Client: How does a binder cover exposed aromatic rings while also satisfying the arginines, histidines and loop backbone around them? That is the problem at this site on UPF0102 protein CME58_09620, from Gammaproteobacteria.

Target: MRTVGQHWERCAEAYLSRQGLQSIARNFATRHGEIDLIMLDDHHIAFVEVRYRSASRFGDARLSVTAAKQRRVRRCAQSFLQTHPAWQSYPCRFDVIAYDAHRDVHEPLWLRAAFDTTTGMS

Starting minibinder: SDNEEKDRQWDSLLSFMEANAGNPARLREKRDALKALLASGKAKDPFLTRTKIGFLEDFLAELAQ

The two are predicted to dock like this:
């Protein structure tokens, strides 16, 4: 049985693929947390958070990812790179794809580099 | 406010879809009721009503695969 969350993650993956990105992994999980999508964007690895719940601040899905969640996602991304040598040397970023009541299902909000990679990763 | 109400209706739709992910007939029933509401001209927020229909149709299309 597919959940609503899994559906939006697949929609986000399809959207990003239409933008030219290639899928690397879906739902990568560790004891530290999980990453919804891992995508290749030409020269970067994009770790993508898919949001579909209401945000407390309109039009800025970046602000709906808490500092605690950002730390968990960064740790999980670091674990991915440590266990996947082919990707270890790629520059990376953290993106957000957001679905909400204000936009069409086929045109989500895409925030590239929504939060900083340098905090806590070195 | 209007945006807080839209957000509540959005979260309600998501909860409905999650609870009925295994019941496409119930999802289609909701979609059809929203289409009827839109067609009647009585929808208080036609944009939100169309958006809800769009999300239901997209989810229903995936379930049919």
């Amino acid at each position: 049985m597919r959940t609503v969350g899994q559906h939006w993650e697949r929609c986000a993956e399809a959207y990003l693929s239409r933008q030219g990105l290639q899928s690397i992994a879906r739902n990568f999980a560790t004891r530290h947390g999980e990453i919804d999508l891992i995508m290749l964007d030409d020269h970067h690895i994009a770790f993508v958070e898919v949001r579909y719940r209401s945000a407390s601040r309109f039009g800025d899905a970046r602000l709906s990812v808490t500092a605690a969640k950002q730390r968990r996602v960064r740790r999980c991304a670091q674990s991915f790179l440590q266990t996947h040598p082919a990707w270890q040397s790629y520059p990376c970023r953290f993106d957000v794809i957001a679905y909400d009541a204000h936009r069409d299902v086929h045109e989500p909000l895409w925030l590239r580099a929504a939060f900083d990679t340098t905090t806590g990763m070195s | 406010s209007d945006n807080e109400e839209k957000d509540r209706q959005w979260d309600s739709l998501l909860s409905f879809m999650e609870a009925n992910a295994g019941n496409p007939a119930r999802l289609r029933e909701k979609r059809d009721a929203l289409k009827a509401l839109l067609a009647s001209g009585k929808a208080k927020d036609p944009f939100l009503t169309r958006t809800k229909i769009g999300f239901l149709e997209d989810f229903l299309a995936e379930l049919a695969q």

Consultant: The binder approaches it with helices 1 and 3. All structures and outcomes here are computed, not measured. Each variant is compared with the baseline, the best design so far, and residues are the binder's unless assigned to the target.

Client: Characterise the binding outcome of D7->T + W10->N.

Consultant: Impaired binding is predicted. In the baseline, D7 rests against target S54, while W10 hydrogen-bonds to the target's Y52 backbone and covers its Y99, D100 and A101. The variant cannot be placed reliably, perhaps because asparagine is too small to replace the ring.

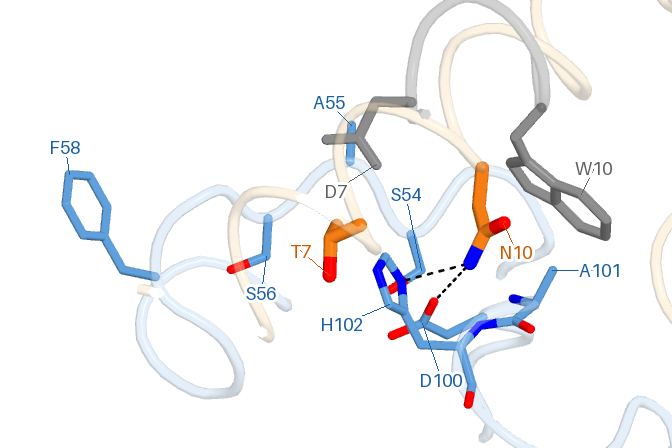
D7->T + W10->N near target S54, D100 and A101, with old side chains gray, new ones orange and target residues blue. Here and below, any dashes link polar atoms that lie close in one sampled model; the discussion ignores those that don't recur across predictions.

Client: Is L14->A + F55->W a neutral change for binding?

Consultant: No, it's predicted to be detrimental. L14 lies against target W8, Y52 and R53, and F55 against target W8, Y99 and V105. No dependable complex emerges, so a gap at one position or crowding at the other is only a guess.

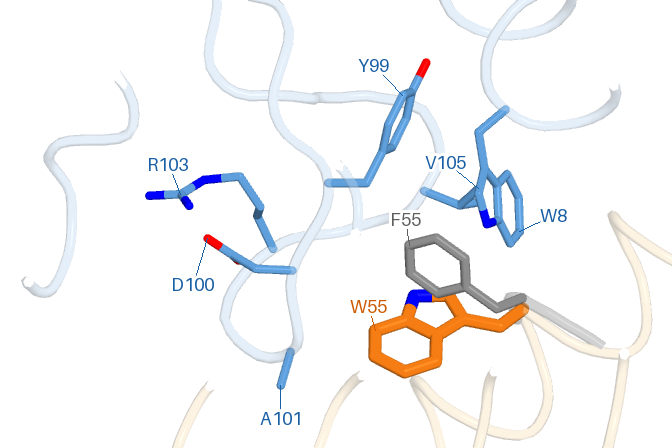
F55->W overlaid on the baseline pose, near target W8, Y99 and V105.

Client: Summarise the binding consequence of D11->F + E62->K.

Consultant: Reduced binding is expected. D11 hydrogen-bonds to the target's S54 backbone, and E62 forms salt bridges with target R2 and R10. The variant's placement is uncertain, but a phenyl ring cannot make that hydrogen bond, and lysine would probably repel the arginines.

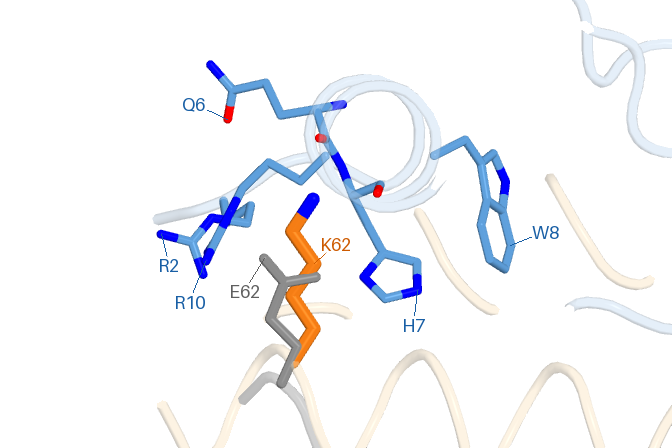
E62->K overlaid on the baseline pose, near target R2, H7 and R10.

Client: Does W10->R + F59->N leave affinity intact?

Consultant: No, predicted affinity drops. The mutations remove the W10 ring beside target Y99 and the F59 ring on target V4 and H7. Losing nonpolar surface is a plausible cause, though there is no trustworthy structure to show it.

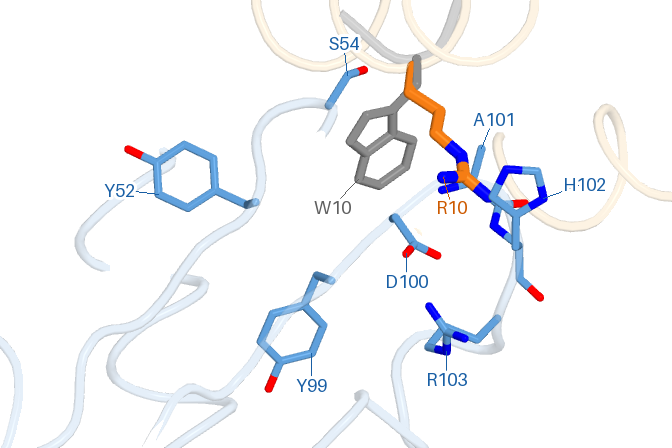
W10->R overlaid on the baseline pose, near target Y52, Y99 and A101.

Client: How would you characterise W10->H + D58->S?

Consultant: Greatly improved binding is predicted, and this becomes the baseline. H10 keeps the bond to the target's Y52 backbone but leaves its Y99; S58 keeps a bond to target H7 but leaves its V105. Elsewhere, S15 and the D11 backbone gain hydrogen bonds to target R53. Smaller side chains may let the helices settle better, though neither mutation can be credited alone.

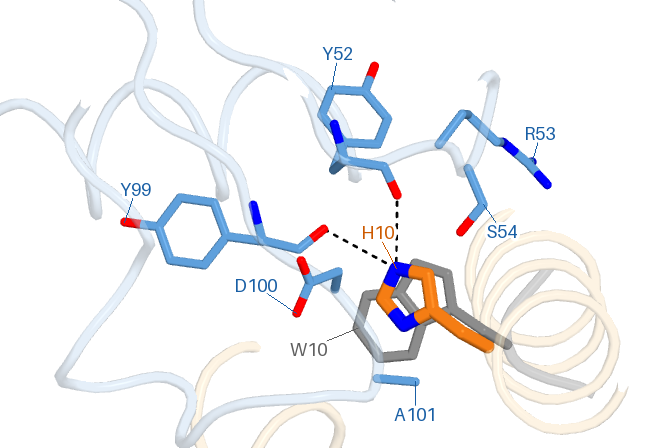
W10->H beside target Y52, Y99, D100 and A101.

Client: Is D7->Q + S58->L neutral?

Consultant: No, it's computed to be strongly detrimental. Q7 still meets target S54 but lacks aspartate's hydrogen bond to target H102. L58 trades the bond to target H7 for contact with its C11 and V105. E62 and the F59 backbone also lose their bonds to that histidine, suggesting that helix 3 is displaced.

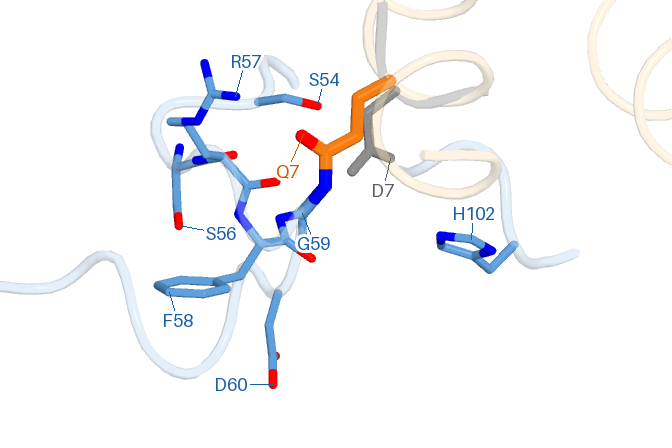
D7->Q near target S54 and H102.

Client: Sum up the effect of G54->L + S58->M.

Consultant: Sharply reduced predicted binding. G54 only grazes target V105, and S58 bonds to target H7. The variant has no reliable docking arrangement; the added bulk may not fit, and methionine lacks serine's hydroxyl.

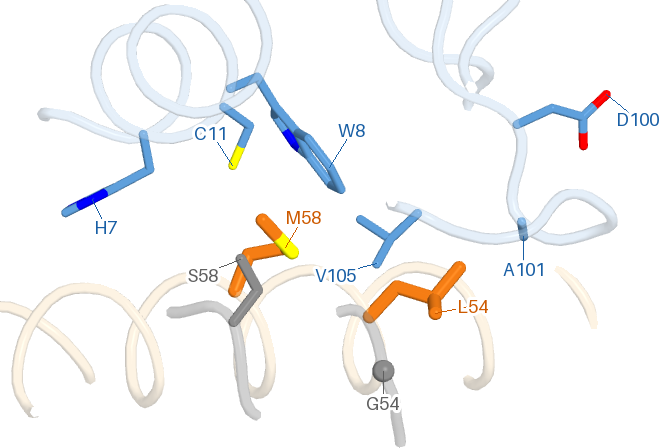
G54->L + S58->M near target H7, C11 and V105.

Client: Is affinity preserved with F47->Q + S58->H?

Consultant: No, modelled affinity falls steeply. Q47 gives up phenylalanine's contact with target H102. H58 reaches target C11, V105 and H106 instead of bonding to its H7, and E62 loses the salt bridge to target R10. Like the leucine and methionine variants, this suggests that position 58 suits a small residue.

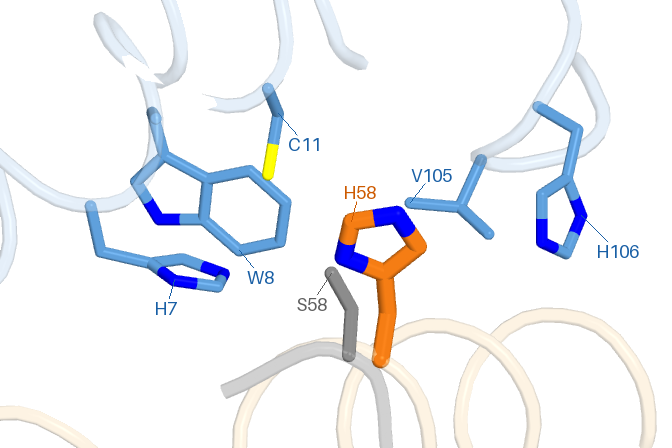
S58->H among target H7, C11, V105 and H106.

Client: Characterise the outcome of K6->R + E62->N.

Consultant: Binding is predicted to be impaired. R6 touches target H102 as lysine does. N62 still bonds to target H7 but loses its R2 contact and R10 salt bridge, so the missing negative charge may matter.

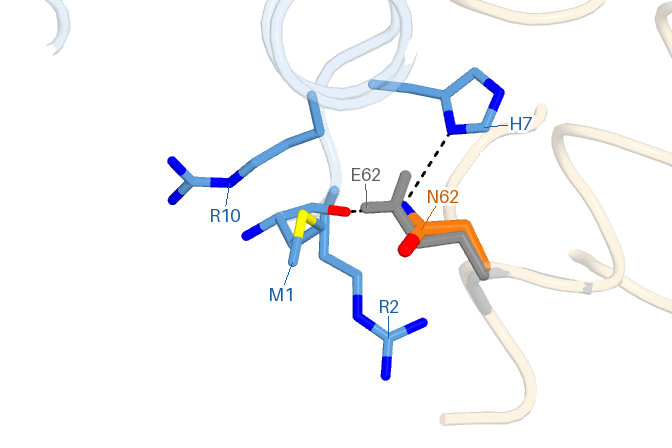
E62->N near target R2, H7 and R10.

Client: Is N3->L + T51->D neutral as far as binding goes?

Consultant: No, it's expected to be detrimental. L3 keeps the contact with target H102, but D51 only skims target A101, where threonine sits snugly. H10 gains a bond to that alanine's backbone, yet L14 leaves target W8 and F47 leaves target H102. A carboxylate near target D104 may be unwelcome.

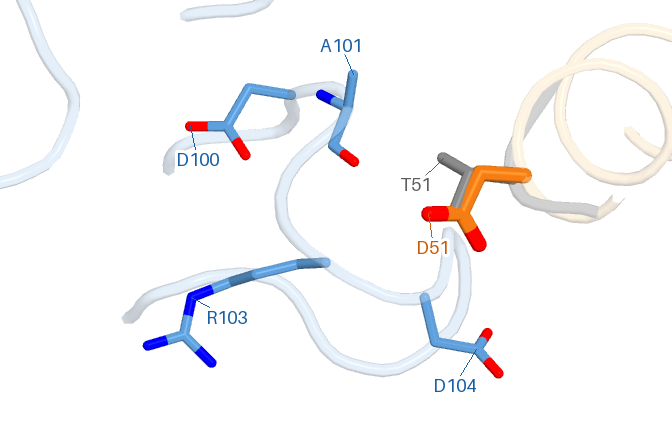
T51->D near target A101, R103 and D104.

Client: Summarise what H10->W + L14->I does.

Consultant: Enhanced binding is predicted, and both mutations carry forward. The restored tryptophan regains target Y99 while keeping the bond to its Y52 backbone. I14 holds target Y52 and R53 but not its W8, and L48 now meets target A101. The larger ring may cover this patch better, so the earlier gain need not have come from histidine.

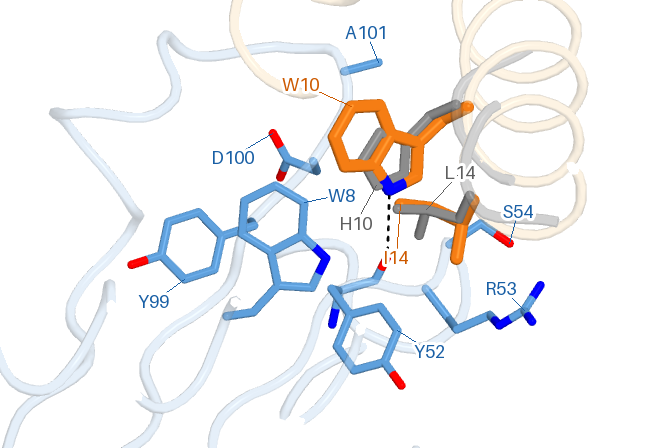
H10->W + L14->I near target W8, Y52, R53 and Y99.

Client: Does F55->A + E62->D leave affinity intact?

Consultant: Predicted affinity actually increases, making this the baseline. A55 keeps target W8 while releasing its Y99 and V105, and W10 now reaches target W8 too. D62 bonds to target H7 and pairs with the target's R2 instead of its R10. M17 and T51 loosen their contacts. Shorter side chains may allow a closer fit, but their contributions cannot be separated.

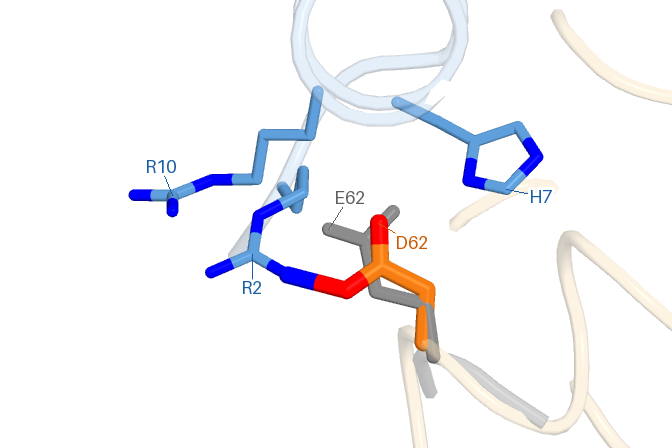
E62->D beside target R2, H7 and R10.

Client: What is the binding outcome of D11->Q + E18->K?

Consultant: Severely impaired, by prediction. In the baseline, D11 bonds to the target's S54 backbone, and E18 touches target V4 and forms a salt bridge with its R53. The variant finds no convincing position. Glutamine may be too long for that bond, and lysine would face a like charge.

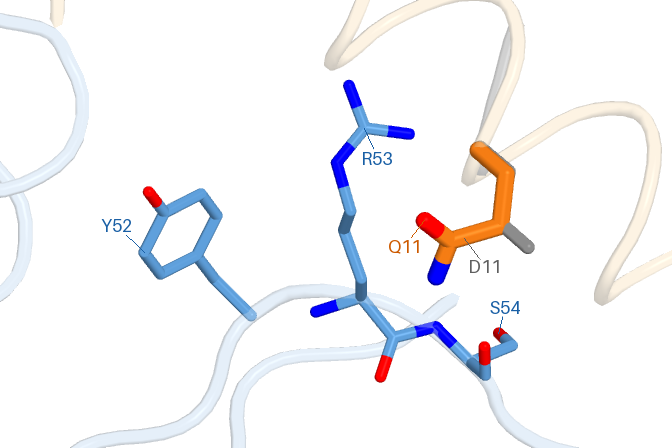
D11->Q overlaid on the baseline pose, near target Y52, R53 and S54.

Client: Is E18->D + F47->S a neutral change?

Consultant: Yes, roughly neutral in the prediction, so the baseline stays. D18 keeps target V4 without the salt bridge to its R53, and S47 lets go of target H102 and R103. Those contacts appear dispensable, although a new bond from the D62 backbone to target R2 may compensate.

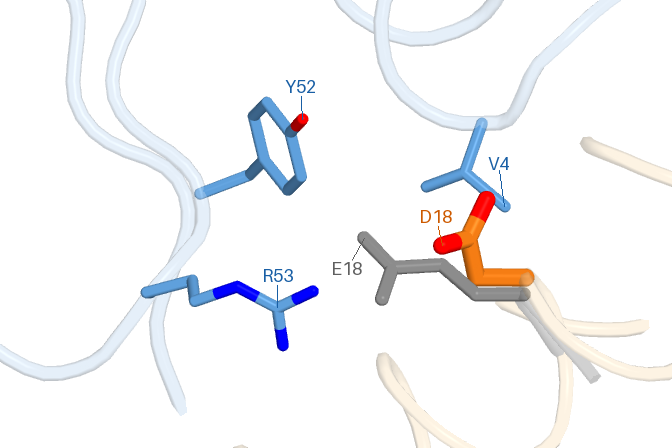
E18->D near target V4, Y52 and R53.

Client: Summarise the consequence of I14->E + M17->S.

Consultant: Greatly reduced binding is expected. In this baseline, I14 nestles among target W8, Y52 and R53, while M17 merely brushes target V4 and W8. The variant's geometry is unresolved, but burying a charge against those rings would probably be costly.

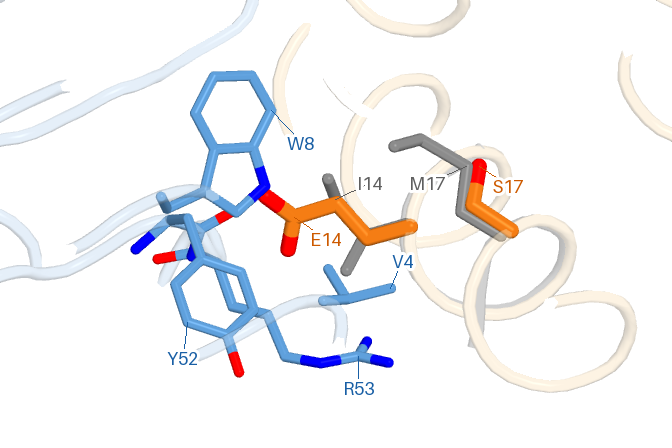
I14->E + M17->S overlaid on the baseline pose, near target V4, W8, Y52 and R53.

Client: Does M17->A + T51->M keep affinity intact?

Consultant: No, computed affinity drops sharply. Position 17 stays marginal. M51 leans on target D104, whereas threonine only skirts that loop, and F47 loses target H102 and R103. Since losing those contacts is tolerated in the S47 variant, the contacts don't explain so large a drop.

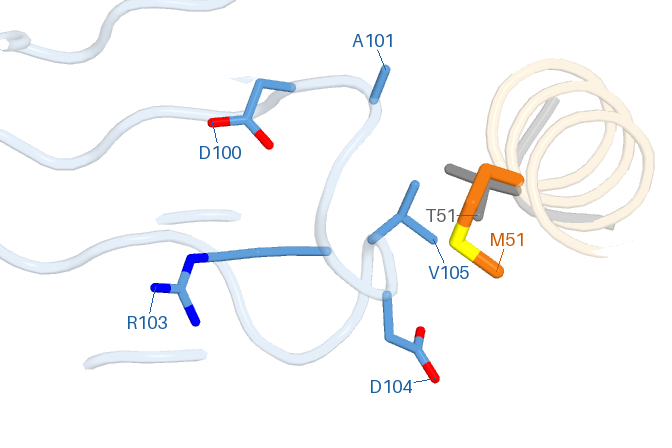
T51->M near target D100, R103, D104 and V105.

Client: Which design comes out best overall?

Consultant: The one carrying L14->I + F55->A + D58->S + E62->D, with W10 as at the start. Its interface is confidently modelled, and its predicted binding is far better than the starting design's.

Final sequence: SDNEEKDRQWDSLISFMEANAGNPARLREKRDALKALLASGKAKDPFLTRTKIGALESFLADLAQ

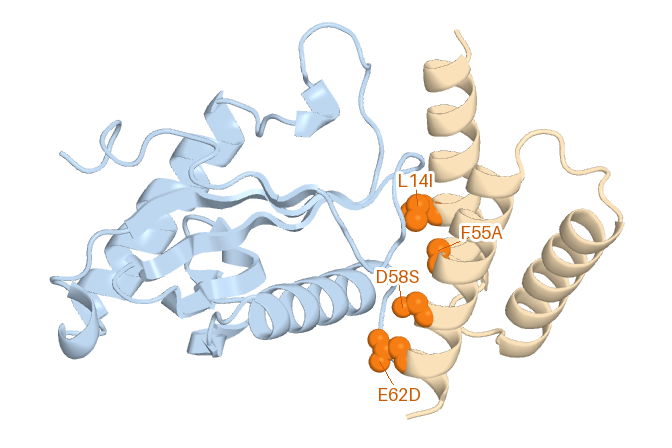
The final complex, with the target pale blue, the binder pale orange and side chains that differ from the start as orange spheres.

Client: What does this target want from a binder?

Consultant: The mutations come in pairs, so each preference is an inference. On helix 1, the predictions favor a hydrogen-bonding ring at position 10 for the target's Y52 backbone, aspartate at 11 for its S54 backbone, and a branched nonpolar residue at 14 among its W8, Y52 and R53. On helix 3, they favor a small hydrogen-bonding residue at 58 and phenylalanine at 59 around target H7, with an acid at 62 facing the target's arginines. Alanine suffices at 55. They disfavor bulk at 54 and 58, aspartate or methionine at 51, charge at 14, and lysine at 18 or 62.